Engineer: The target is a glyoxalase/fosfomycin resistance/dioxygenase domain-containing protein from Pedobacter: MNNYKDQHTTLPYLMLENAIEFIEFAKIVFNAETKSLNIASDNRTVLSAEIKVGHSMLLLSEAADKYGKAVGNFFIYVGDADETFQRAIFHGSFVVTEVADMDYGRCGGIQDPFGNTWWLTSTT

The starting design is an antibody Fv: VH: QVQLVQSGAEVKKPGASVKVSCKASGYTFTNYSMHWVRQAPGQGLEWMGYIVLSNGRAKYNEKFKGKATMTSDTSASTAYMELSSLRSDDTAVYYCARHDLFSEITEDYWGQGTTVTVSS VL: DIVMTQSPSTLSASVGDRVTITCKASQSISSYLAWYQQKPGKAPKLLISDATKLQSGVPSRFSGSGSGTEFTLTISSLQPDDFATYFCQQSYSNTYTFGQGTKLEIK

Predicted complex (target, then binder):
């Protein structure tokens, strides 16, 4: 069984309010896969989680008073930027930049309900 | 059991403001957005906007920017919509409706509606 | 804004009839379409989400179909409880819009 850390030296680590809900958001909007999940006895507080988004891994946990909140600002390549953008908005995201044609593809930006910013790009 | 209970009917004069409340119970308030929809007498449904209840950010239909202000109080599980500078054509029933942020389901539960009458 | 056009505006039918109501979008909305039923003096009731998904507690005589720009609500055998106004709603764009409504009346 391969240890994913042998393939990655640096991983983004998010500390989010409502981290369990963020995992569901990422699955729905970005087709994320949960690779590990450690929840506290309340069946809600994410002590640690590893999710795969496309080819990348994200680490995350529930934000705590003593550690604070730490959000991300991500570029992400998706199959269809228009479709992903509309799905993100439907699931509670806000527009940062409307999807438009650029030299390198269709690009737009959203801020998710958890405070992360996602710059979506699809080629062709 | 899911419930959305709105504040009572209001009669206002032109130029006044009104604040409609929508108290939620029976579910996790912050997993939802709250939508506001109006219906003028004898007319169809008109979407006004929504507020994401976990962070308090609102999206407005452009028609209602500057007219409507949506807020929430998470500790009271209550959403609010304030209408300013009321005119007679703001006379309508105003509904709140929840929207599950984590499903394909749209507005599955609605408040009973709040009638706002604007007359001189 | 995405304009949702329902037809017909009014429909007269008898108990037991098969009824169809059509909703056309001014641009593709994929499957981001819902159907609501509203009776006089009452809040709307969600019947169908995502074009075809029947809500819990809604009778199986209701069904939805379509994708893209054309959608249909079908009531296979009309019951007395079904006389109401029906609205479609798109949730594809940043600004949700409803169709103008179809009033279903007893013949």
């Amino acid at each position: 069984m391969n240890n994913y850390k042998d393939q990655h030296t640096t991983l983004p680590y998010l500390m989010l309010e409502n981290a369990i809900e963020f995992i569901e958001f990422a699955k729905i909007v970005f087709n994320a896969e949960t690779k590990s999940l450690n929840i506290a006895s309340d069946n809600r507080t994410v002590l640690s989680a590893e999710i795969k988004v496309g080819h990348s891994m994200l680490l995350l946990s529930e934000a705590a008073d003593k550690y604070g909140k730490a959000v991300g600002n991500f570029f992400i390549y998706v199959g269809d930027a228009d479709e992903t953008f509309q799905r993100a908005i439907f699931h509670g995201s806000f527009v940062v930049t409307e999807v438009a044609d650029m030299d390198y593809g269709r690009c737009g930006g959203i801020q998710d309900p958890f405070g992360n910013t996602w710059w979506l790009t699809s080629t062709t | 059991q899911v419930q959305l209970v709105q504040s009572g009917a209001e009669v206002k004069k032109p130029g006044a403001s009104v604040k409609v409340s929508c108290k939620a119970s029976g579910y996790t308030f912050t997993n939802y957005s709250m939508h506001w929809v109006r219906q003028a007498p004898g007319q169809g449904l008109e979407w006004m906007g929504y507020i994401v209840l976990s962070n308090g950010r609102a999206k407005y239909n452009e028609k209602f920017k500057g007219k409507a202000t949506m807020t929430s109080d998470t500790s009271a599980s209550t959403a609010y919509m304030e209408l300013s500078s009321l005119r007679s054509d703001d006379t309508a029933v105003y509904y709140c409706a929840r929207h599950d942020l984590f499903s394909e389901i749209t507005e599955d539960y609605w408040g009973q509606g709040t009638t706002v009458t604007v007359s001189s | 804004d995405i304009v949702m056009t329902q037809s017909p505006s009014t429909l007269s039918a008898s108990v037991g009839d098969r009824v169809t109501i059509t909703c056309k979008a001014s641009q593709s909305i994929s499957s981001y379409l819902a159907w609501y039923q509203q009776k006089p003096g009452k809040a709307p009731k969600l019947l169908i989400s995502d074009a075809t998904k029947l809500q819990s507690g809604v009778p199986s005589r209701f069904s939805g179909s379509g994708s893209g720009t054309e959608f249909t609500l079908t009531i296979s055998s009309l019951q007395p409880d079904d006389f109401a106004t029906y609205f479609c709603q798109q949730s594809y764009s940043n600004t949700y819009t409803f169709g103008q409504g179809t009033k279903l009346e007893i013949k």

How does it sit?

Analyst: All structures and outcomes here are computed, not measured, so real binding may differ. Numbering is sequential along each chain; binder residues carry VH or VL, and the rest are the target's.

VH His99, VH Thr106, VL Tyr32 and VL Ser91 surround Phe90 on a target helix. VH Tyr50, VH Val52 and VH Arg57 meet Phe94 on a strand, while VH Phe102 lies against helical Glu21, Phe25 and Ile28.

Engineer: VH Ser103 grazes Phe90 and His91, and VL Ser91 rests on Phe90. Would VH S103T + VL S91G make the binder better?

Analyst: Probably not; it looks far worse. No reliable pose emerges, and neither mutation can be blamed alone.

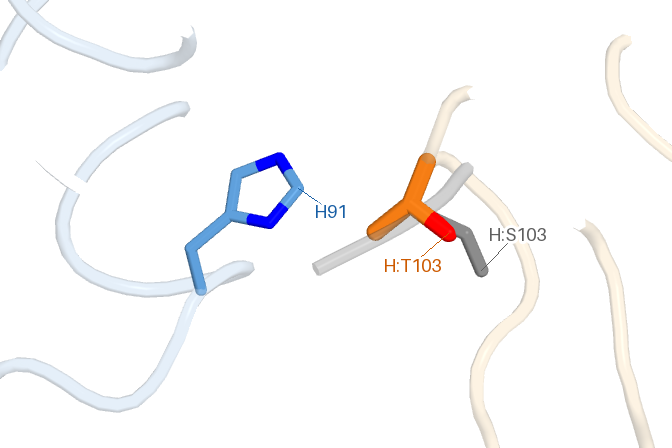
VH S103T near target His91, overlaid on the earlier pose, with the old side chain gray, the new orange and the target blue. Each close-up shows one of several predicted models, with close polar atoms joined by dashes; a bond that most other predictions lack is treated as absent in the text.

Engineer: VH His99, in CDR-H3, contacts Phe90. Would you expect VH H99R to help engagement?

Analyst: No, it should hinder it severely. The binder cannot be placed with confidence; perhaps a long, charged side chain suits Phe90 less than a compact ring.

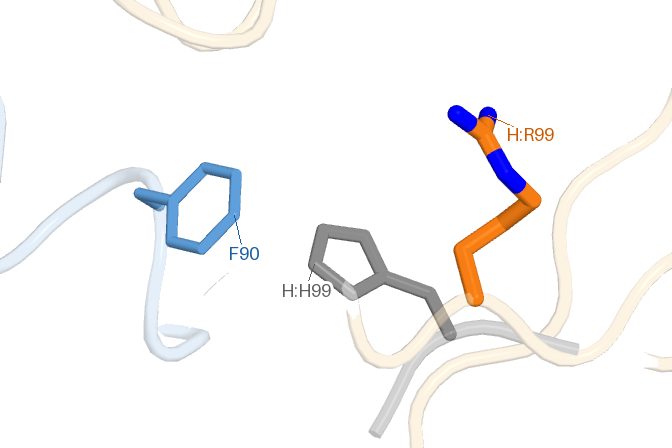
VH H99R near target Phe90, overlaid on the earlier pose.

Engineer: VL Asn94, in CDR-L3, hydrogen-bonds to Glu98. Which binds more strongly, VL N94F or the current lead?

Analyst: The lead, by a wide predicted margin. The variant's placement is uncertain, so contacts offer no explanation.

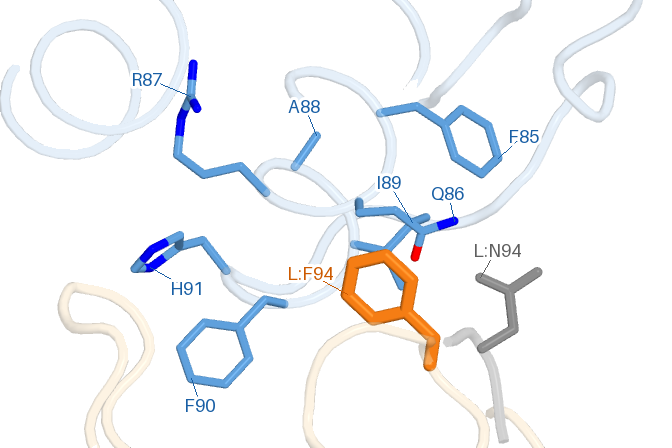
VL N94F near target Phe85 through His91, overlaid on the earlier pose.

Engineer: Is binding preserved, improved or reduced when VL N94Y replaces that same partner of Glu98?

Analyst: Preserved, in the prediction, so the start remains the lead. Tyrosine lies against Ile89, Phe94 and Val95, and VH Lys59 reaches Phe94. That packing may offset the lost hydrogen bond, so bulk alone seems not to explain phenylalanine's result.

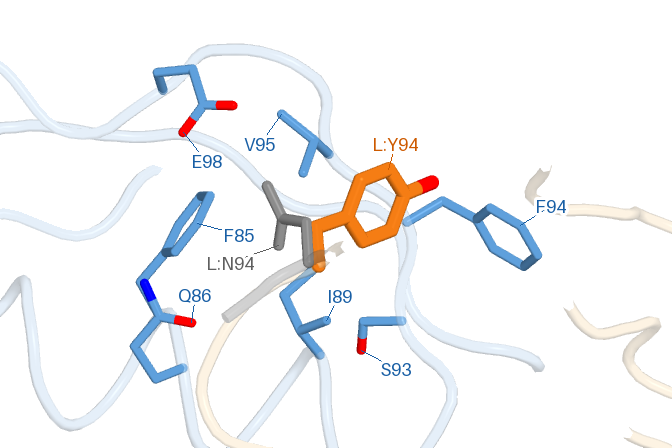
VL N94Y with target Ile89, Phe94, Val95 and Glu98.

Engineer: VH Ser54, in CDR-H2, only brushes Pro113. True or false: VH S54I changes binding very little.

Analyst: False; predicted binding improves, and this becomes the current lead. Isoleucine reaches Asn18, Glu21 and Phe114, although VH Tyr50 leaves Phe94. The larger hydrophobic side chain probably fills space that serine leaves empty.

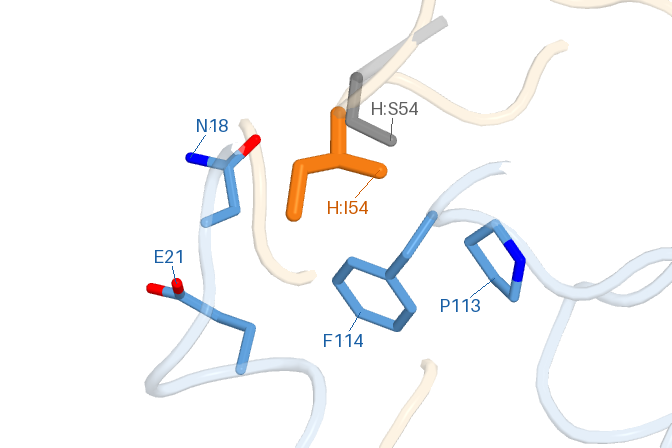
VH S54I with target Asn18, Glu21, Pro113 and Phe114.

Engineer: VH Glu104, in CDR-H3, skims Phe90. Would VH E104D make the binder better?

Analyst: Probably not; it looks unchanged and is not kept. Aspartate forms a salt bridge with Arg87, but the cost of shedding water from both charges may cancel the benefit.

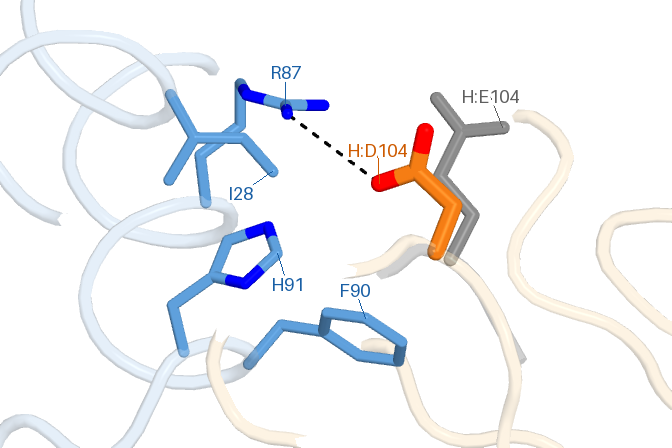
VH E104D with target Ile28, Arg87, Phe90 and His91.

Engineer: VL Ser93, in CDR-L3, has marginal contact with Gln86. Should VL S93G help engagement?

Analyst: Yes, it should help, and it joins VH S54I in the lead. Glycine hardly meets Gln86 either, so contacts don't explain the gain. It might let the loop bend more comfortably.

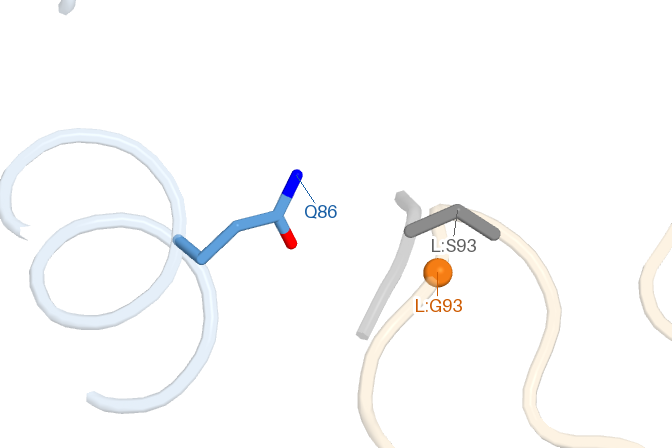
VL S93G with target Gln86.

Engineer: VH Ser103 grazes Phe90 and His91, while VL Tyr32, in CDR-L1, leans on Phe90. Rank VH S103F + VL Y32W against the current lead.

Analyst: The lead is predicted to bind more strongly. The new phenylalanine meets Ile20, Glu21 and Glu24, and tryptophan covers Gln86, Arg87 and Phe90. However, VH Phe102 trades Glu24 and Ile28 for Pro113 and Phe114, and VH Thr106 loses Phe90. The combined bulk may displace CDR-H3.

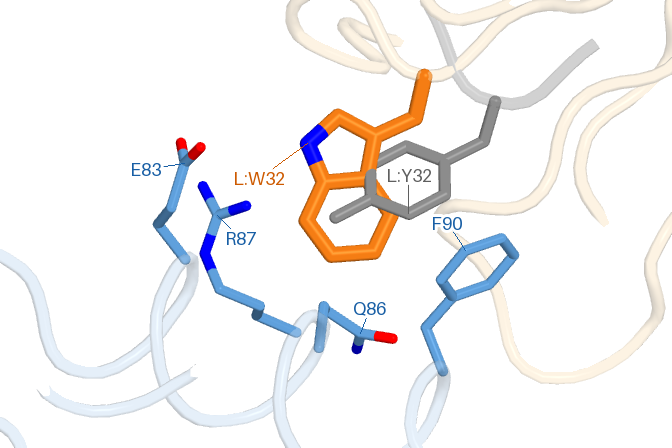
VL Y32W with target Glu83, Gln86, Arg87 and Phe90.

Engineer: VH Ile54 now nestles against Asn18, Glu21, Pro113 and Phe114. Is binding preserved, improved or reduced following VH I54Q?

Analyst: Reduced, by the prediction. Glutamine keeps most of those neighbors and hydrogen-bonds to Asn18, but loses Glu21. The proline and phenylalanine rings probably prefer a nonpolar partner.

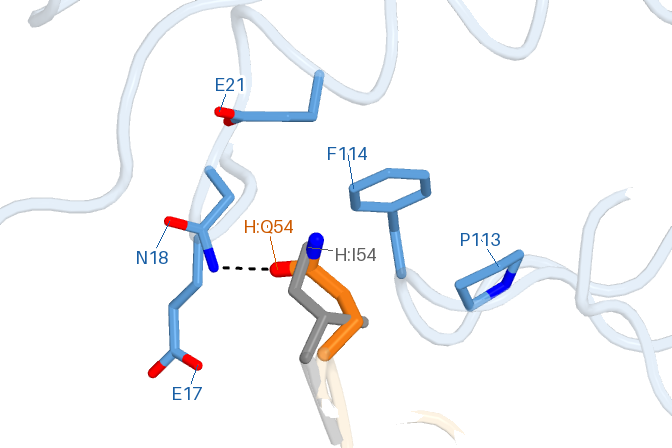
VH I54Q with target Asn18, Glu21, Pro113 and Phe114.

Engineer: VH His99 still rests on Phe90. True or false: in the current lead, VH H99R changes binding very little.

Analyst: False; modelled binding deteriorates sharply. Arginine scarcely reaches Phe90, suggesting that it cannot reproduce histidine's fit.

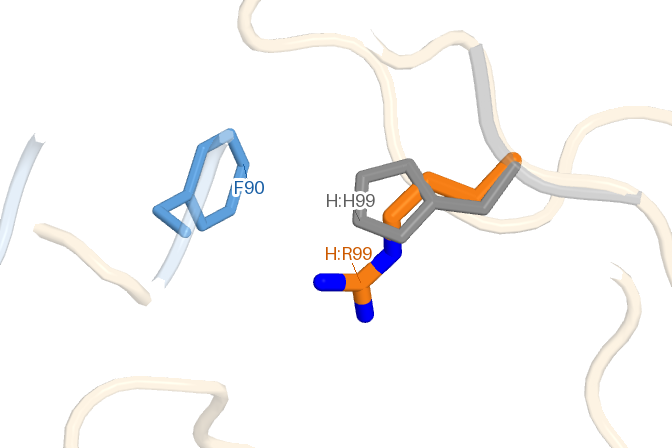
VH H99R with target Phe90.

Engineer: VL Tyr92, in CDR-L3, lies against Gln86. Would VL Y92Q make the binder better?

Analyst: Probably not; it looks worse. Glutamine still contacts Gln86, but VH Ile54 loses Glu21. The broad ring may help set how the whole Fv sits.

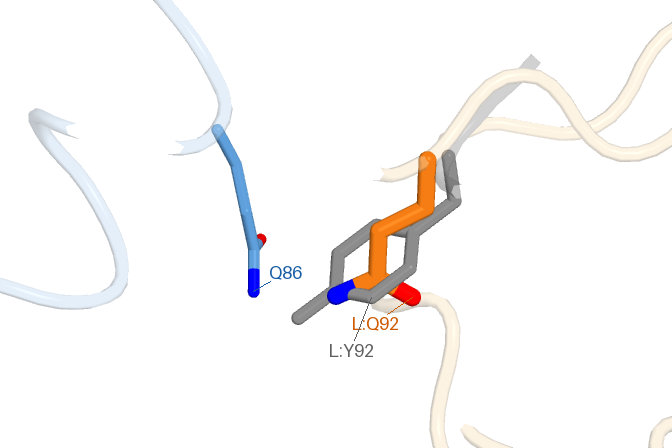
VL Y92Q with target Gln86.

Engineer: VH Arg57, in CDR-H2, lies along Phe94 and hydrogen-bonds to Gln111, while VL Tyr92 meets Gln86. Would you expect VH R57M + VL Y92S to help?

Analyst: No, it should hinder engagement. Methionine keeps Phe94 but loses the Gln111 bond, and serine hydrogen-bonds to Gln86. Either the missing bond or the missing ring could matter; this trial cannot separate them.

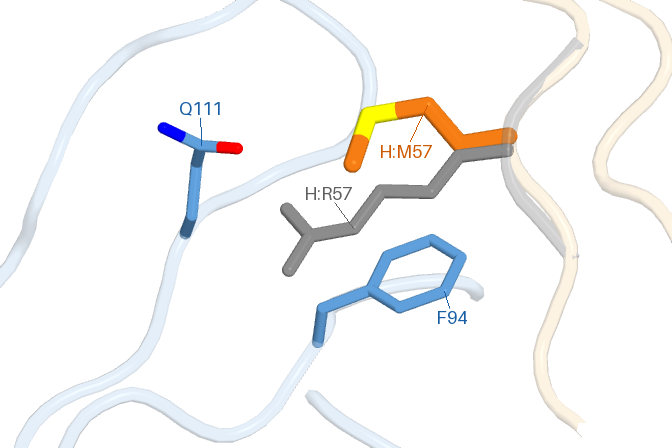
VH R57M with target Phe94 and Gln111.

Engineer: VH His99 and VL Ser91 both contact Phe90. How does VH H99R + VL S91G rank against the current lead?

Analyst: The lead appears far stronger. Arginine does pack against Phe90 here, but glycine makes little contact with it, and VH Phe102 exchanges Glu24 and Ile28 for Phe114. Merely reaching Phe90 seems insufficient; histidine may also support the shape of CDR-H3.

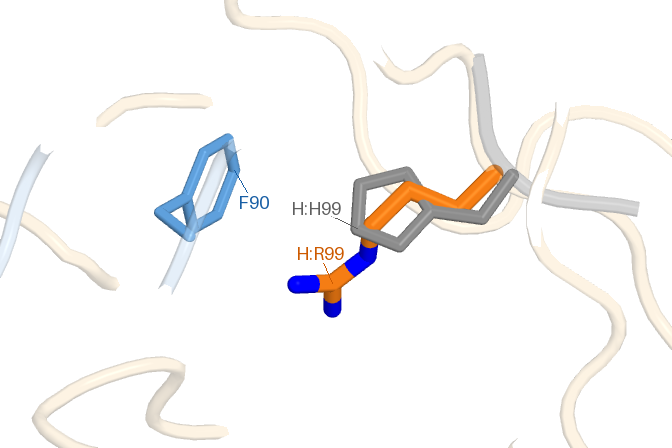
VH H99R beside target Phe90.

Engineer: Back to VH Arg57, the partner of Phe94 and Gln111. Does VH R57D preserve, improve or reduce binding?

Analyst: It is expected to reduce it. Aspartate retains Phe94 but, like methionine, makes no bond to Gln111. Arginine's reach and hydrogen-bond donors probably matter.

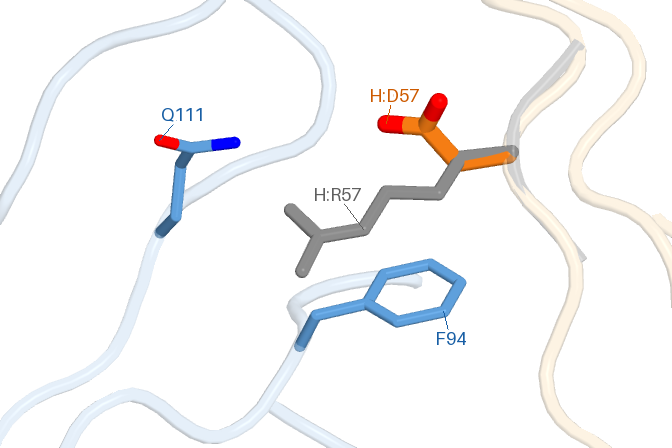
VH R57D with target Phe94 and Gln111.

Engineer: VH Asn55, in CDR-H2, hydrogen-bonds to the Pro113 backbone, and VL Tyr96, in CDR-L3, brushes Phe90. True or false: VH N55V + VL Y96L changes binding very little.

Analyst: False; predicted binding falls steeply, leaving no dependable pose. Valine's side chain cannot make that hydrogen bond, though losing the tyrosine could also contribute.

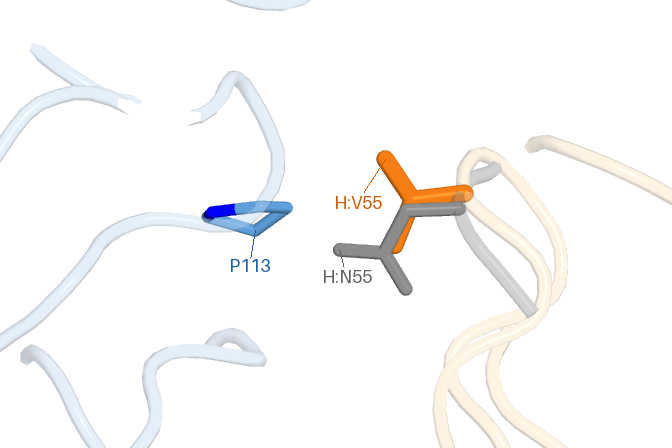
VH N55V with target Pro113.

Engineer: VH Asn31, in CDR-H1, grazes Glu21, and VL Asn94 now only skims Ile89, Val95 and Glu98. Would VH N31R + VL N94Q make the binder better?

Analyst: Probably, yes, and both are carried forward. Arginine forms a salt bridge with Glu24, glutamine rests on Val95 and hydrogen-bonds to Glu98, and VH Glu104 gains a salt bridge with Arg87. The longer side chains seem to close gaps to the acidic residues, though neither mutation earns the credit alone.

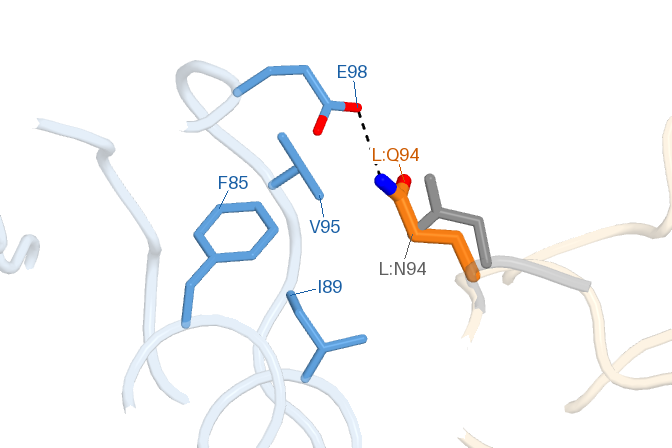
VL N94Q with target Phe85, Ile89, Val95 and Glu98.

Engineer: Which design ranks best overall?

Analyst: The one carrying VH N31R + VH S54I + VL S93G + VL N94Q. It is predicted to bind far better than the start, with a confidently modelled interface: VH: QVQLVQSGAEVKKPGASVKVSCKASGYTFTRYSMHWVRQAPGQGLEWMGYIVLINGRAKYNEKFKGKATMTSDTSASTAYMELSSLRSDDTAVYYCARHDLFSEITEDYWGQGTTVTVSS VL: DIVMTQSPSTLSASVGDRVTITCKASQSISSYLAWYQQKPGKAPKLLISDATKLQSGVPSRFSGSGSGTEFTLTISSLQPDDFATYFCQQSYGQTYTFGQGTKLEIK

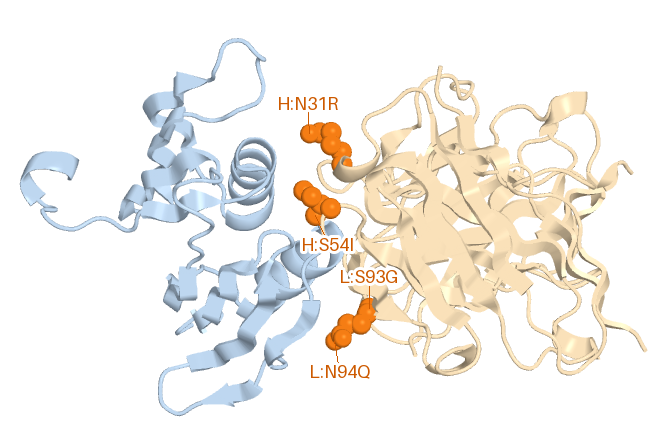
The final complex, target pale blue and binder pale orange, with side chains that differ from the start as orange spheres.

Engineer: What does this target want from a binder?

Analyst: The predictions favor enclosing Phe90 with VH His99, VH Thr106, VL Tyr32 and VL Ser91, flanked by aromatic rings: VH Phe102 against Phe25 and Ile28, and VL Tyr92 against Gln86. In CDR-H2, they favor hydrophobic VH Ile54 beside Pro113 and Phe114, with hydrogen-bond donors kept at VH Asn55 and VH Arg57. Glycine suits VL position 93. Long polar side chains, VH Arg31 and VL Gln94, are favored as a pair facing Glu24 and Glu98.

They argue against arginine at VH position 99, aspartate at VH position 57, glutamine at VH position 54 or VL position 92, phenylalanine at VL position 94, and enlarging VH Ser103 and VL Tyr32 together. Extra contacts appear to be poor compensation for disturbing the existing packing.